Designing a minibinder for a CheW-like protein

The target was a CheW-like domain-containing protein from unclassified Acidobacteriota, or possibly one domain of it: MDAPAPETRESGTGSPGARCILAFTLETQEFGLPLDAIVEIIAHGHVTPVPHPEPAIEGILPLRGRMVTLLNLRRLLDRPEREAGSSAQIIVTETSGDLLGLVVDTVTRVMTTSAIPEPLERVAGLDGAGPFEGTVRSGDGRMILLDLPAILRGLE

The starting design was a 63-residue minibinder: MKLIVIRVLRSEASPEQLSRYRALIAEINAEGVPARMEFEGDYVTFSVTPESMQRVLEEINKN

Here is the predicted structure of the unmutated complex.
């Protein structure tokens, strides 16, 4: 059946505030970002190094005729480097037409939450203007939600 | 509806892992949910719905 998807927007009850979040880890801490910002998830492979004033920028990844800046989140958040030989993954995001690849340890799952993010207390090595929207409960702990627009502004 | 692309390195996937990937994609398709797995260059490329991402990521992360 190839009927068009029903677009009964009305019931436009709209979303009840639920959000789909892509979860990933750095070390043991779970982080998240909006699923609708994700373009692609790629195993971290060879990267073309590019000099940049921001030490957290690892290089670039060409992707279908566009260039994706690769931001190493461990470095951005002042976490220890990954062990040599360990795997990493790249989350390619798009925000307002800008592509950004986030290098993370492991992309783990998708979750849905309707919780309103709570303020983040300072995380070691980060200031209060860090790139975080806040935290939400996730299992027995809390997931830190990234603020992609803030990350992009910090890279100018 | 919308498919999310996930790429893993082919050189890091054993034949047994590829078999598990194929079986998982087949299970998802048998449930009537769109999912694909293809080889593209050095990658095994998955195209899956957001609802299926966790199952696929779990299988990938077993590597």
């Amino acid at each position: 059946m190839d009927a068009p998807a029903p677009e009964t927007r009305e019931s436009g009850t709209g979303s009840p505030g639920a959000r789909c979040i892509l979860a990933f880890t750095l070390e043991t801490q779970e982080f998240g970002l909006p699923l609708d910002a994700i373009v692609e998830i790629i195993a971290h492979g060879h990267v073309t190094p590019v000099p940049h004033p921001e030490p957290a920028i690892e290089g670039i990844l060409p992707l279908r005729g566009r260039m994706v800046t690769l931001l190493n989140l461990r470095r951005l958040l002042d976490r220890p480097e990954r062990e040599a030989g360990s795997s990493a993954q790249i989350i390619v995001t798009e925000t307002s037409g800008d592509l950004l690849g986030l290098v993370v340890d492991t992309v783990t799952r998708v979750m849905t939450t309707s919780a309103i993010p709570e303020p983040l207390e300072r995380v070691a090595g980060l200031d209060g203007a860090g790139p975080f929207e806040g935290t939400v409960r996730s299992g027995d702990g809390r997931m830190i939600l990234l603020d992609l627009p803030a990350i992009l502004r910090g890279l100018e | 509806m919308k498919l999310i692309v996930i790429r893993v390195l082919r050189s890091e996937a054993s034949p047994e892992q590829l078999s598990r990937y194929r079986a998982l994609i087949a299970e998802i398709n048998a449930e009537g949910v769109p999912a694909r797995m293809e080889f593209e260059g050095d990658y095994v490329t998955f195209s899956v719905t957001p609802e299926s991402m966790q199952r696929v990521l779990e299988e990938i992360n077993k590597n």

The site centred on the target strand from Val39 to Ala43. The binder's first strand paired with it through backbone hydrogen bonds, while its second helix lay across target Leu22, Leu35 and the stretch from Val107 to Val110. All structures and binding effects were computed, not measured, and could be mistaken.

1. Leucine in place of binder Pro50 was predicted to be harmless but no help, and was not kept. Both side chains, in the second helix, rested against target Leu35. Binder Leu9 also picked up target His46, without evident benefit.

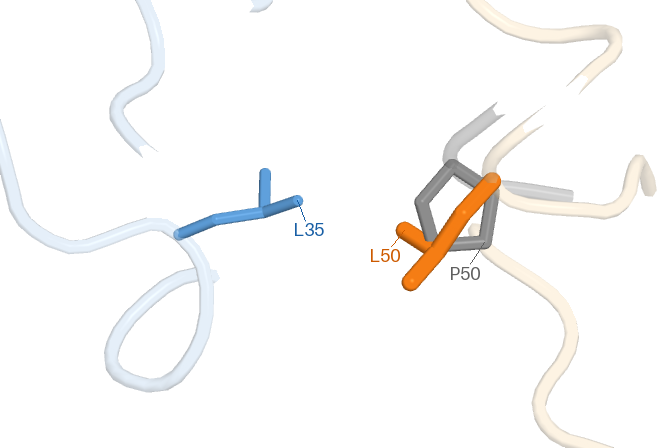
Leucine (orange) in place of binder Pro50 (gray), with target Leu35 (blue). These views use one predicted model apiece and draw its polar contacts as dashes; a bond that most other predictions lack is treated as absent in the text.

2. Lysine in place of binder Met53 was expected to reduce affinity sharply, and was dropped. The methionine had reached from the second helix to target Leu22 and Val110, whereas this candidate could not be placed reliably. Burying a charge among those hydrophobic groups was probably too costly.

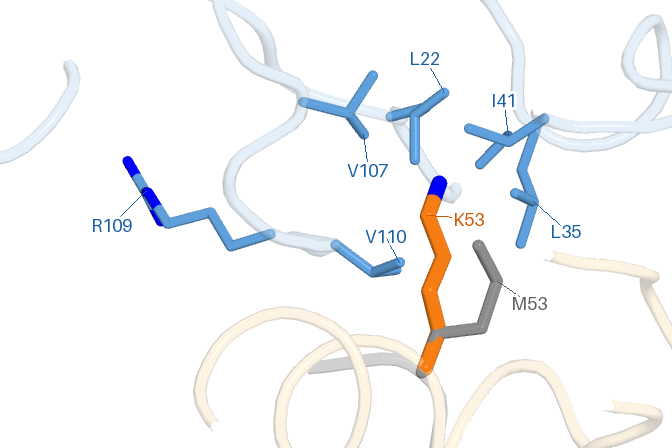
Lysine in place of binder Met53, superimposed on the earlier pose, with target Leu22, Ile41 and Val110.

3. Threonine in place of binder Ile6, with methionine in place of Gln54, came out behind in the prediction and was set aside. In the first strand, threonine only grazed target Ile41, where isoleucine had packed. In the second helix, methionine kept glutamine's contact with target Arg109 and added Val107 and Thr108. Other contacts formed too, although binder Met53 left target Val110. Poorer cover of target Ile41 may have outweighed the gains, but neither edit was tested alone.

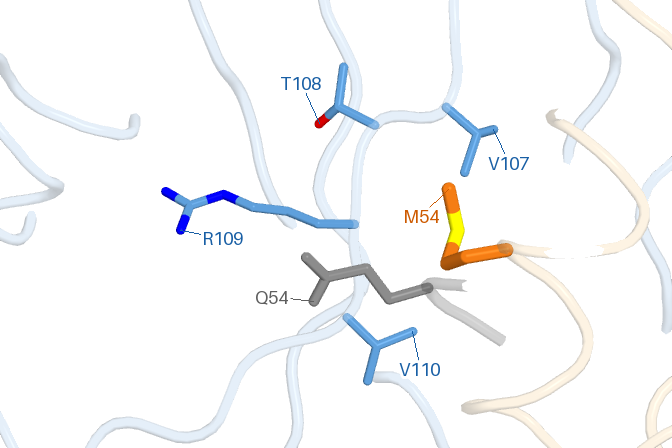
Methionine in place of binder Gln54, beside target Val107 through Val110.

4. Tryptophan in place of binder Arg7 left predicted binding about level, so the running best stood. The salt bridge to target Glu40 became a hydrogen bond, the ring met target Ile42, and the backbone bonds to target Ile41 and Ala43 survived. The new packing and relief from the like charge of target Arg64 perhaps offset the lost ion pair.

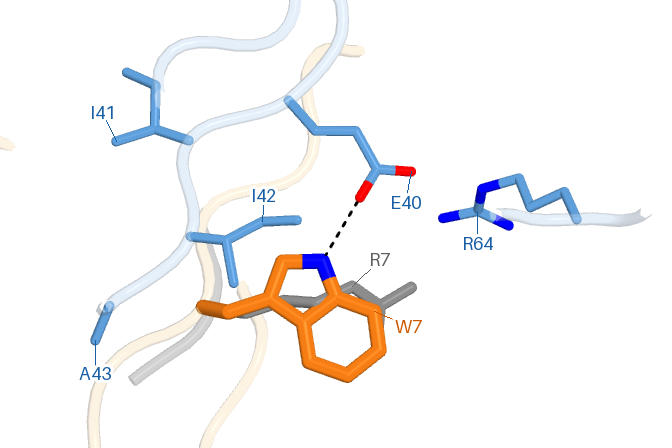
Tryptophan in place of binder Arg7, with target Glu40, Ile42 and Arg64.

5. With aspartate in place of binder Asn61, expected affinity hardly moved, and the edit was not retained. Asparagine, late in the second helix, had hydrogen-bonded to the backbone of target Val107; aspartate merely brushed target Gln89 and Thr106. Either that bond mattered little, or new contacts elsewhere, with target His44, His46 and Arg109, compensated.

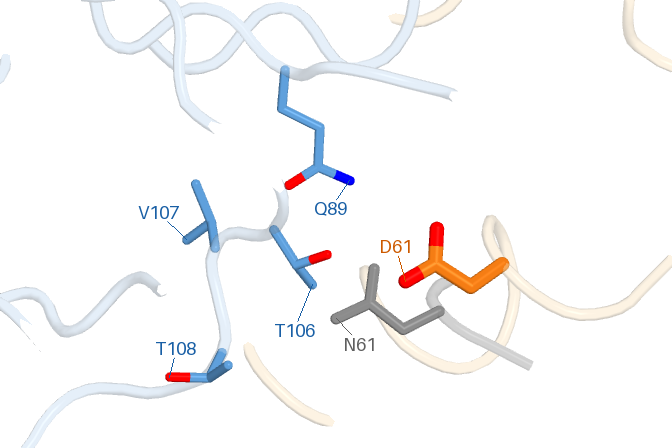
Aspartate in place of binder Asn61, near target Gln89, Thr106 and Val107.

6. The candidate with lysine in place of binder Leu57 was predicted to bind far worse and was discarded. Leucine had sat against target Val107, and with lysine no dependable binding arrangement emerged. As at binder position 53, one helical turn away, a charge seemed ill suited to a nonpolar contact.

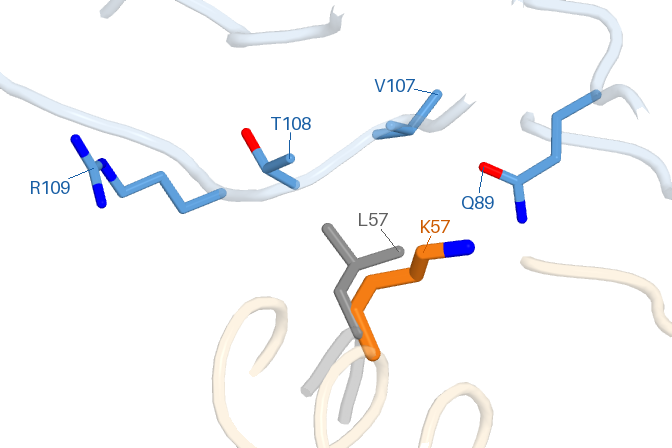
Lysine in place of binder Leu57, with target Val107, Thr108 and Arg109.

7. Tryptophan in place of binder Met53 fell far behind in the prediction, so methionine stayed. The ring retained target Leu22 and Val110 and added Ile41 and Arg109, but binder Ile6 lost its hold on target Ile41. The rigid indole may have crowded the strand pairing despite being suitably hydrophobic.

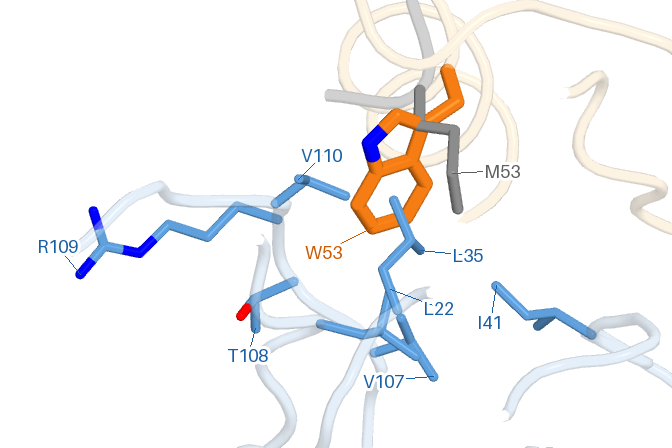
Tryptophan in place of binder Met53, among target Leu22, Ile41, Arg109 and Val110.

8. Valine in place of binder Pro50 and lysine in place of Met53 were together predicted to be very harmful, and neither was kept. The original residues had covered target Leu35, Leu22 and Val110; now the binder's placement was uncertain. Lysine alone had done much the same, so this said little about valine.

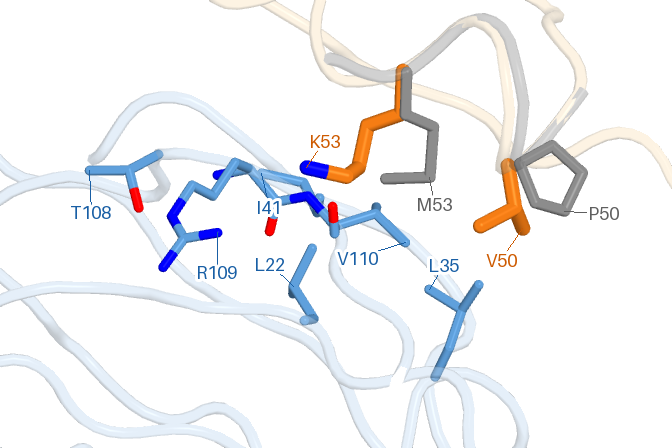
Valine and lysine in place of binder Pro50 and Met53, superimposed on the earlier pose, with target Leu22, Leu35 and Val110.

9. Isoleucine in place of binder Leu57 was expected to enhance affinity, and this candidate became the running best. It preserved the contact with target Val107 and added Thr108. Moving the branch nearer the backbone apparently fitted the same hydrophobic volume more snugly against this strand.

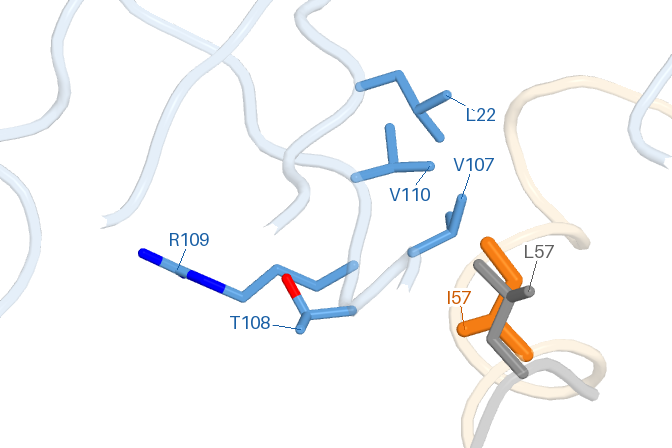
Isoleucine in place of binder Leu57, with target Val107, Thr108 and Arg109.

10. Arginine in place of binder Asn61 came out ahead in the prediction and was carried forward with Ile57. The hydrogen bond to the backbone of target Val107 gave way to packing against Thr108, which arginine's long aliphatic stem plausibly suited. Binder Lys2 also gained a bond to the backbone of target Asp36, so the benefit need not have been wholly local.

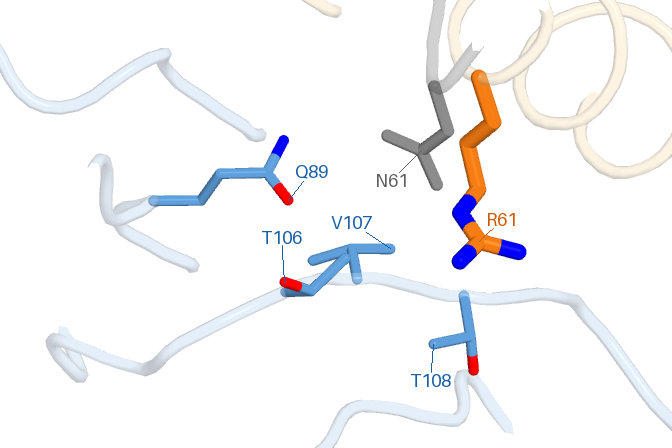
Arginine in place of binder Asn61, near target Val107 and Thr108.

11. With phenylalanine in place of binder Ile4 and aspartate in place of Tyr43, the candidate was predicted to bind much worse and was dropped. Phenylalanine, in the first strand, still met target Leu35, but aspartate, in the third, gave up tyrosine's packing against target Ile42. Binder Val5 also lost its backbone bond to target Val39, and binder Leu9 left target Ala43. The strand pairing seemed to loosen, though either edit could have been responsible.

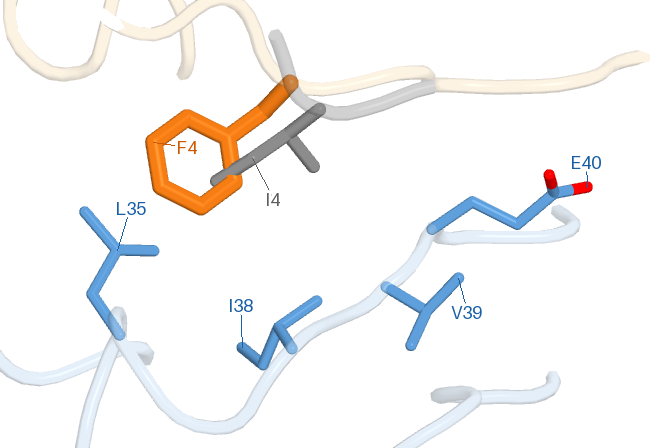
Phenylalanine in place of binder Ile4, with target Leu35, Ile38 and Val39.

12. Threonine in place of binder Val5 made no appreciable difference to predicted binding, and valine remained. Both lay against target Glu40 and made backbone bonds to Val39 and Ile41. A similarly shaped, strand-favoring residue presumably sufficed where the main chain did much of the work.

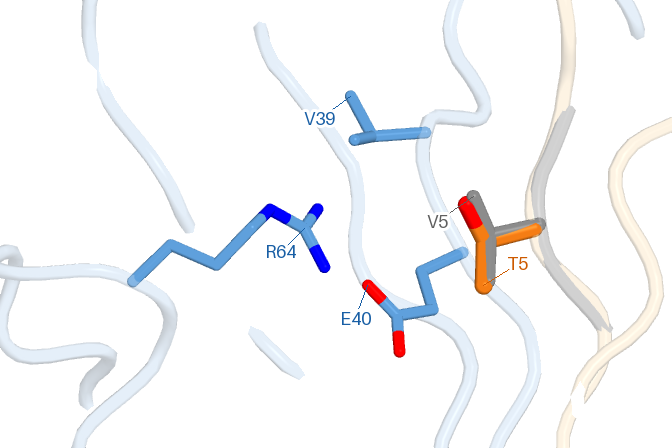
Threonine in place of binder Val5, with target Val39, Glu40 and Arg64.

13. Alanine in place of binder Lys2, together with methionine in place of Ile4, was expected to reduce affinity and was not adopted. Alanine, in the N-terminal loop, lost lysine's hydrogen bonds to the backbone of target Asp36 and Ile38. Methionine kept target Leu35 and added Ile38. The missing polar anchor was a plausible cause, but the edits were not separated.

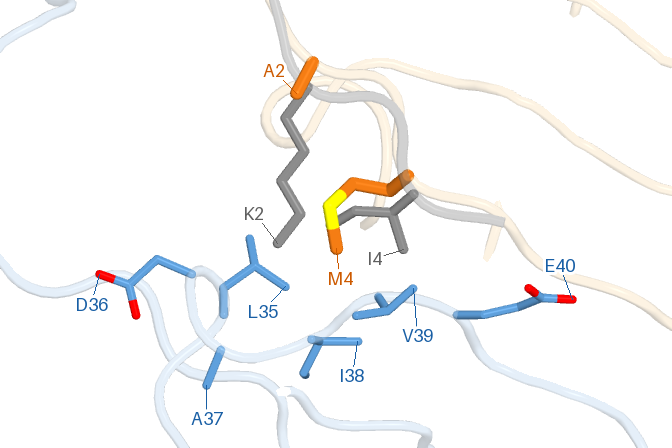
Alanine and methionine in place of binder Lys2 and Ile4, beside target Leu35, Asp36 and Ile38.

14. Tryptophan in place of binder Arg7, combined with asparagine in place of Tyr43, came out far behind in the prediction, leaving the running best unchanged. Asparagine traded packing against target Ile42 for a hydrogen bond to His46. Tryptophan lost the salt bridge to target Glu40 and the backbone bond to Ala43. Its earlier neutrality cast suspicion on removing the tyrosine, although the surrounding design had since changed.

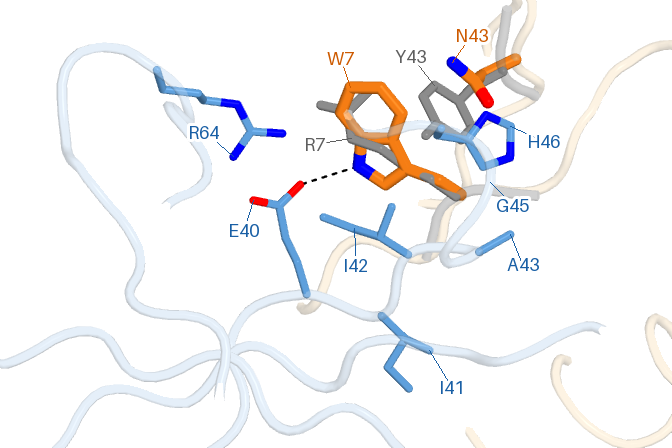
Tryptophan and asparagine in place of binder Arg7 and Tyr43, with target Glu40, Ile42, Ala43 and His46.

15. Glutamine in place of binder Pro50 was predicted to be roughly neutral and was not kept. Like proline and leucine, it leaned on target Leu35, although binder Met53 lost touch with that residue. The position thus appeared to tolerate a polar side chain too.

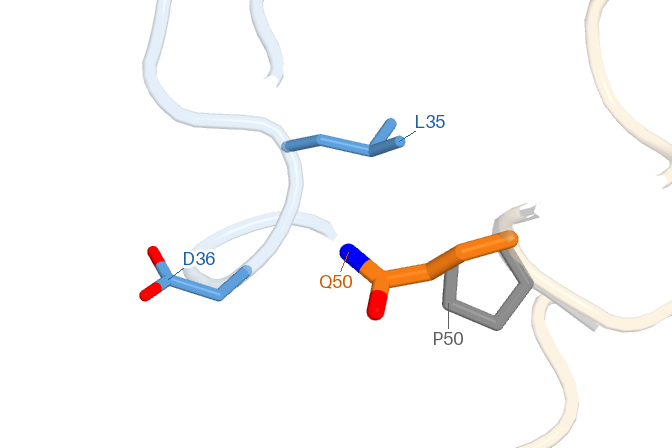
Glutamine in place of binder Pro50, near target Leu35 and Asp36.

16. Arginine in place of binder Lys2, with lysine in place of Glu16, was predicted to be helpful, and both entered the running best. Arginine kept the bonds to the backbone of target Asp36 and Ile38, added one to Leu35, and rested against Asp36. Binder position 16, in the first helix, made no lasting contact before or after. The guanidinium's several donors offered the more visible explanation, but a longer-range effect of the charge reversal could not be excluded.

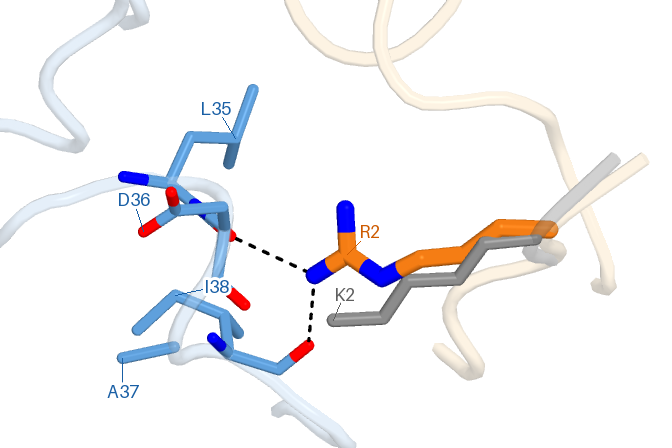
Arginine in place of binder Lys2, with target Leu35 through Ile38.

17. Methionine in place of binder Ile57 was expected to reduce affinity greatly, so isoleucine stayed. In the running best, isoleucine now lay against target Arg109; methionine reached Leu22 and Val107 as well. However, binder Ile6 left target Ile41, and binder Arg61 exchanged packing against target Thr108 for a bond to its backbone. The longer side chain may have shifted the helix at the expense of neighbouring contacts.

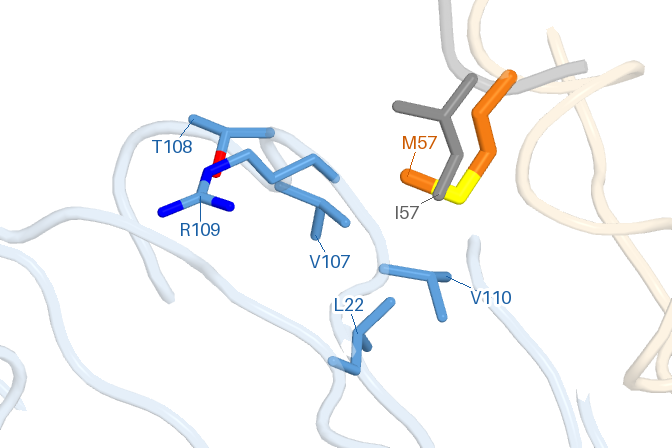
Methionine in place of binder Ile57, with target Leu22, Val107 and Arg109.

The overall best was candidate 16, carrying Arg2, Lys16, Ile57 and Arg61. It was predicted to bind far better than the start, with a confidently modelled interface.

Its sequence was: MRLIVIRVLRSEASPKQLSRYRALIAEINAEGVPARMEFEGDYVTFSVTPESMQRVIEEIRKN

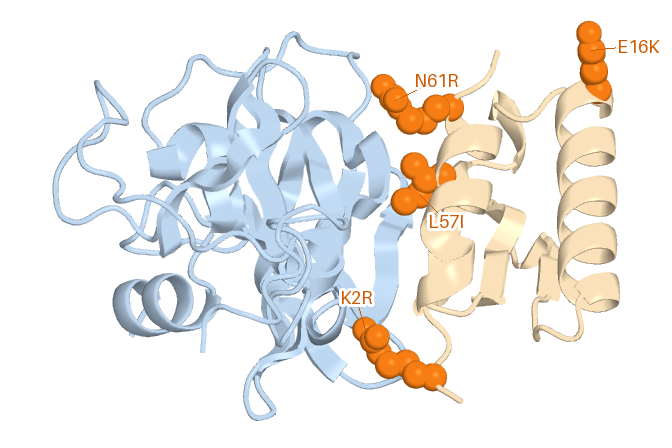
The final complex, with the target pale blue, the binder pale orange and side chains that differ from the start as orange spheres.

The predictions favored a binder strand paired through the backbone of positions 5 and 7 with target Val39, Ile41 and Ala43. Hydrophobic side chains flanked that pairing: binder Ile4 on target Leu35, binder Ile6 on target Ile41, and binder Tyr43 on target Ile42. Every candidate that weakened the Ile6 contact or replaced Tyr43 fell behind, though always alongside other changes. Arginine was favored at binder position 61, against target Thr108, and probably at position 2, as a hydrogen-bond donor to the target backbone.

On the binder's second helix, the predictions preferred flexible, nonpolar methionine at 53, although it showed no steady contact in the final model, and compact, branched isoleucine at 57. Positions 5, 7 and 50 allowed some latitude. The choices to avoid were lysine at 53 or 57, tryptophan at 53 and methionine at 57; the last two touched more of the target yet were predicted to bind far worse.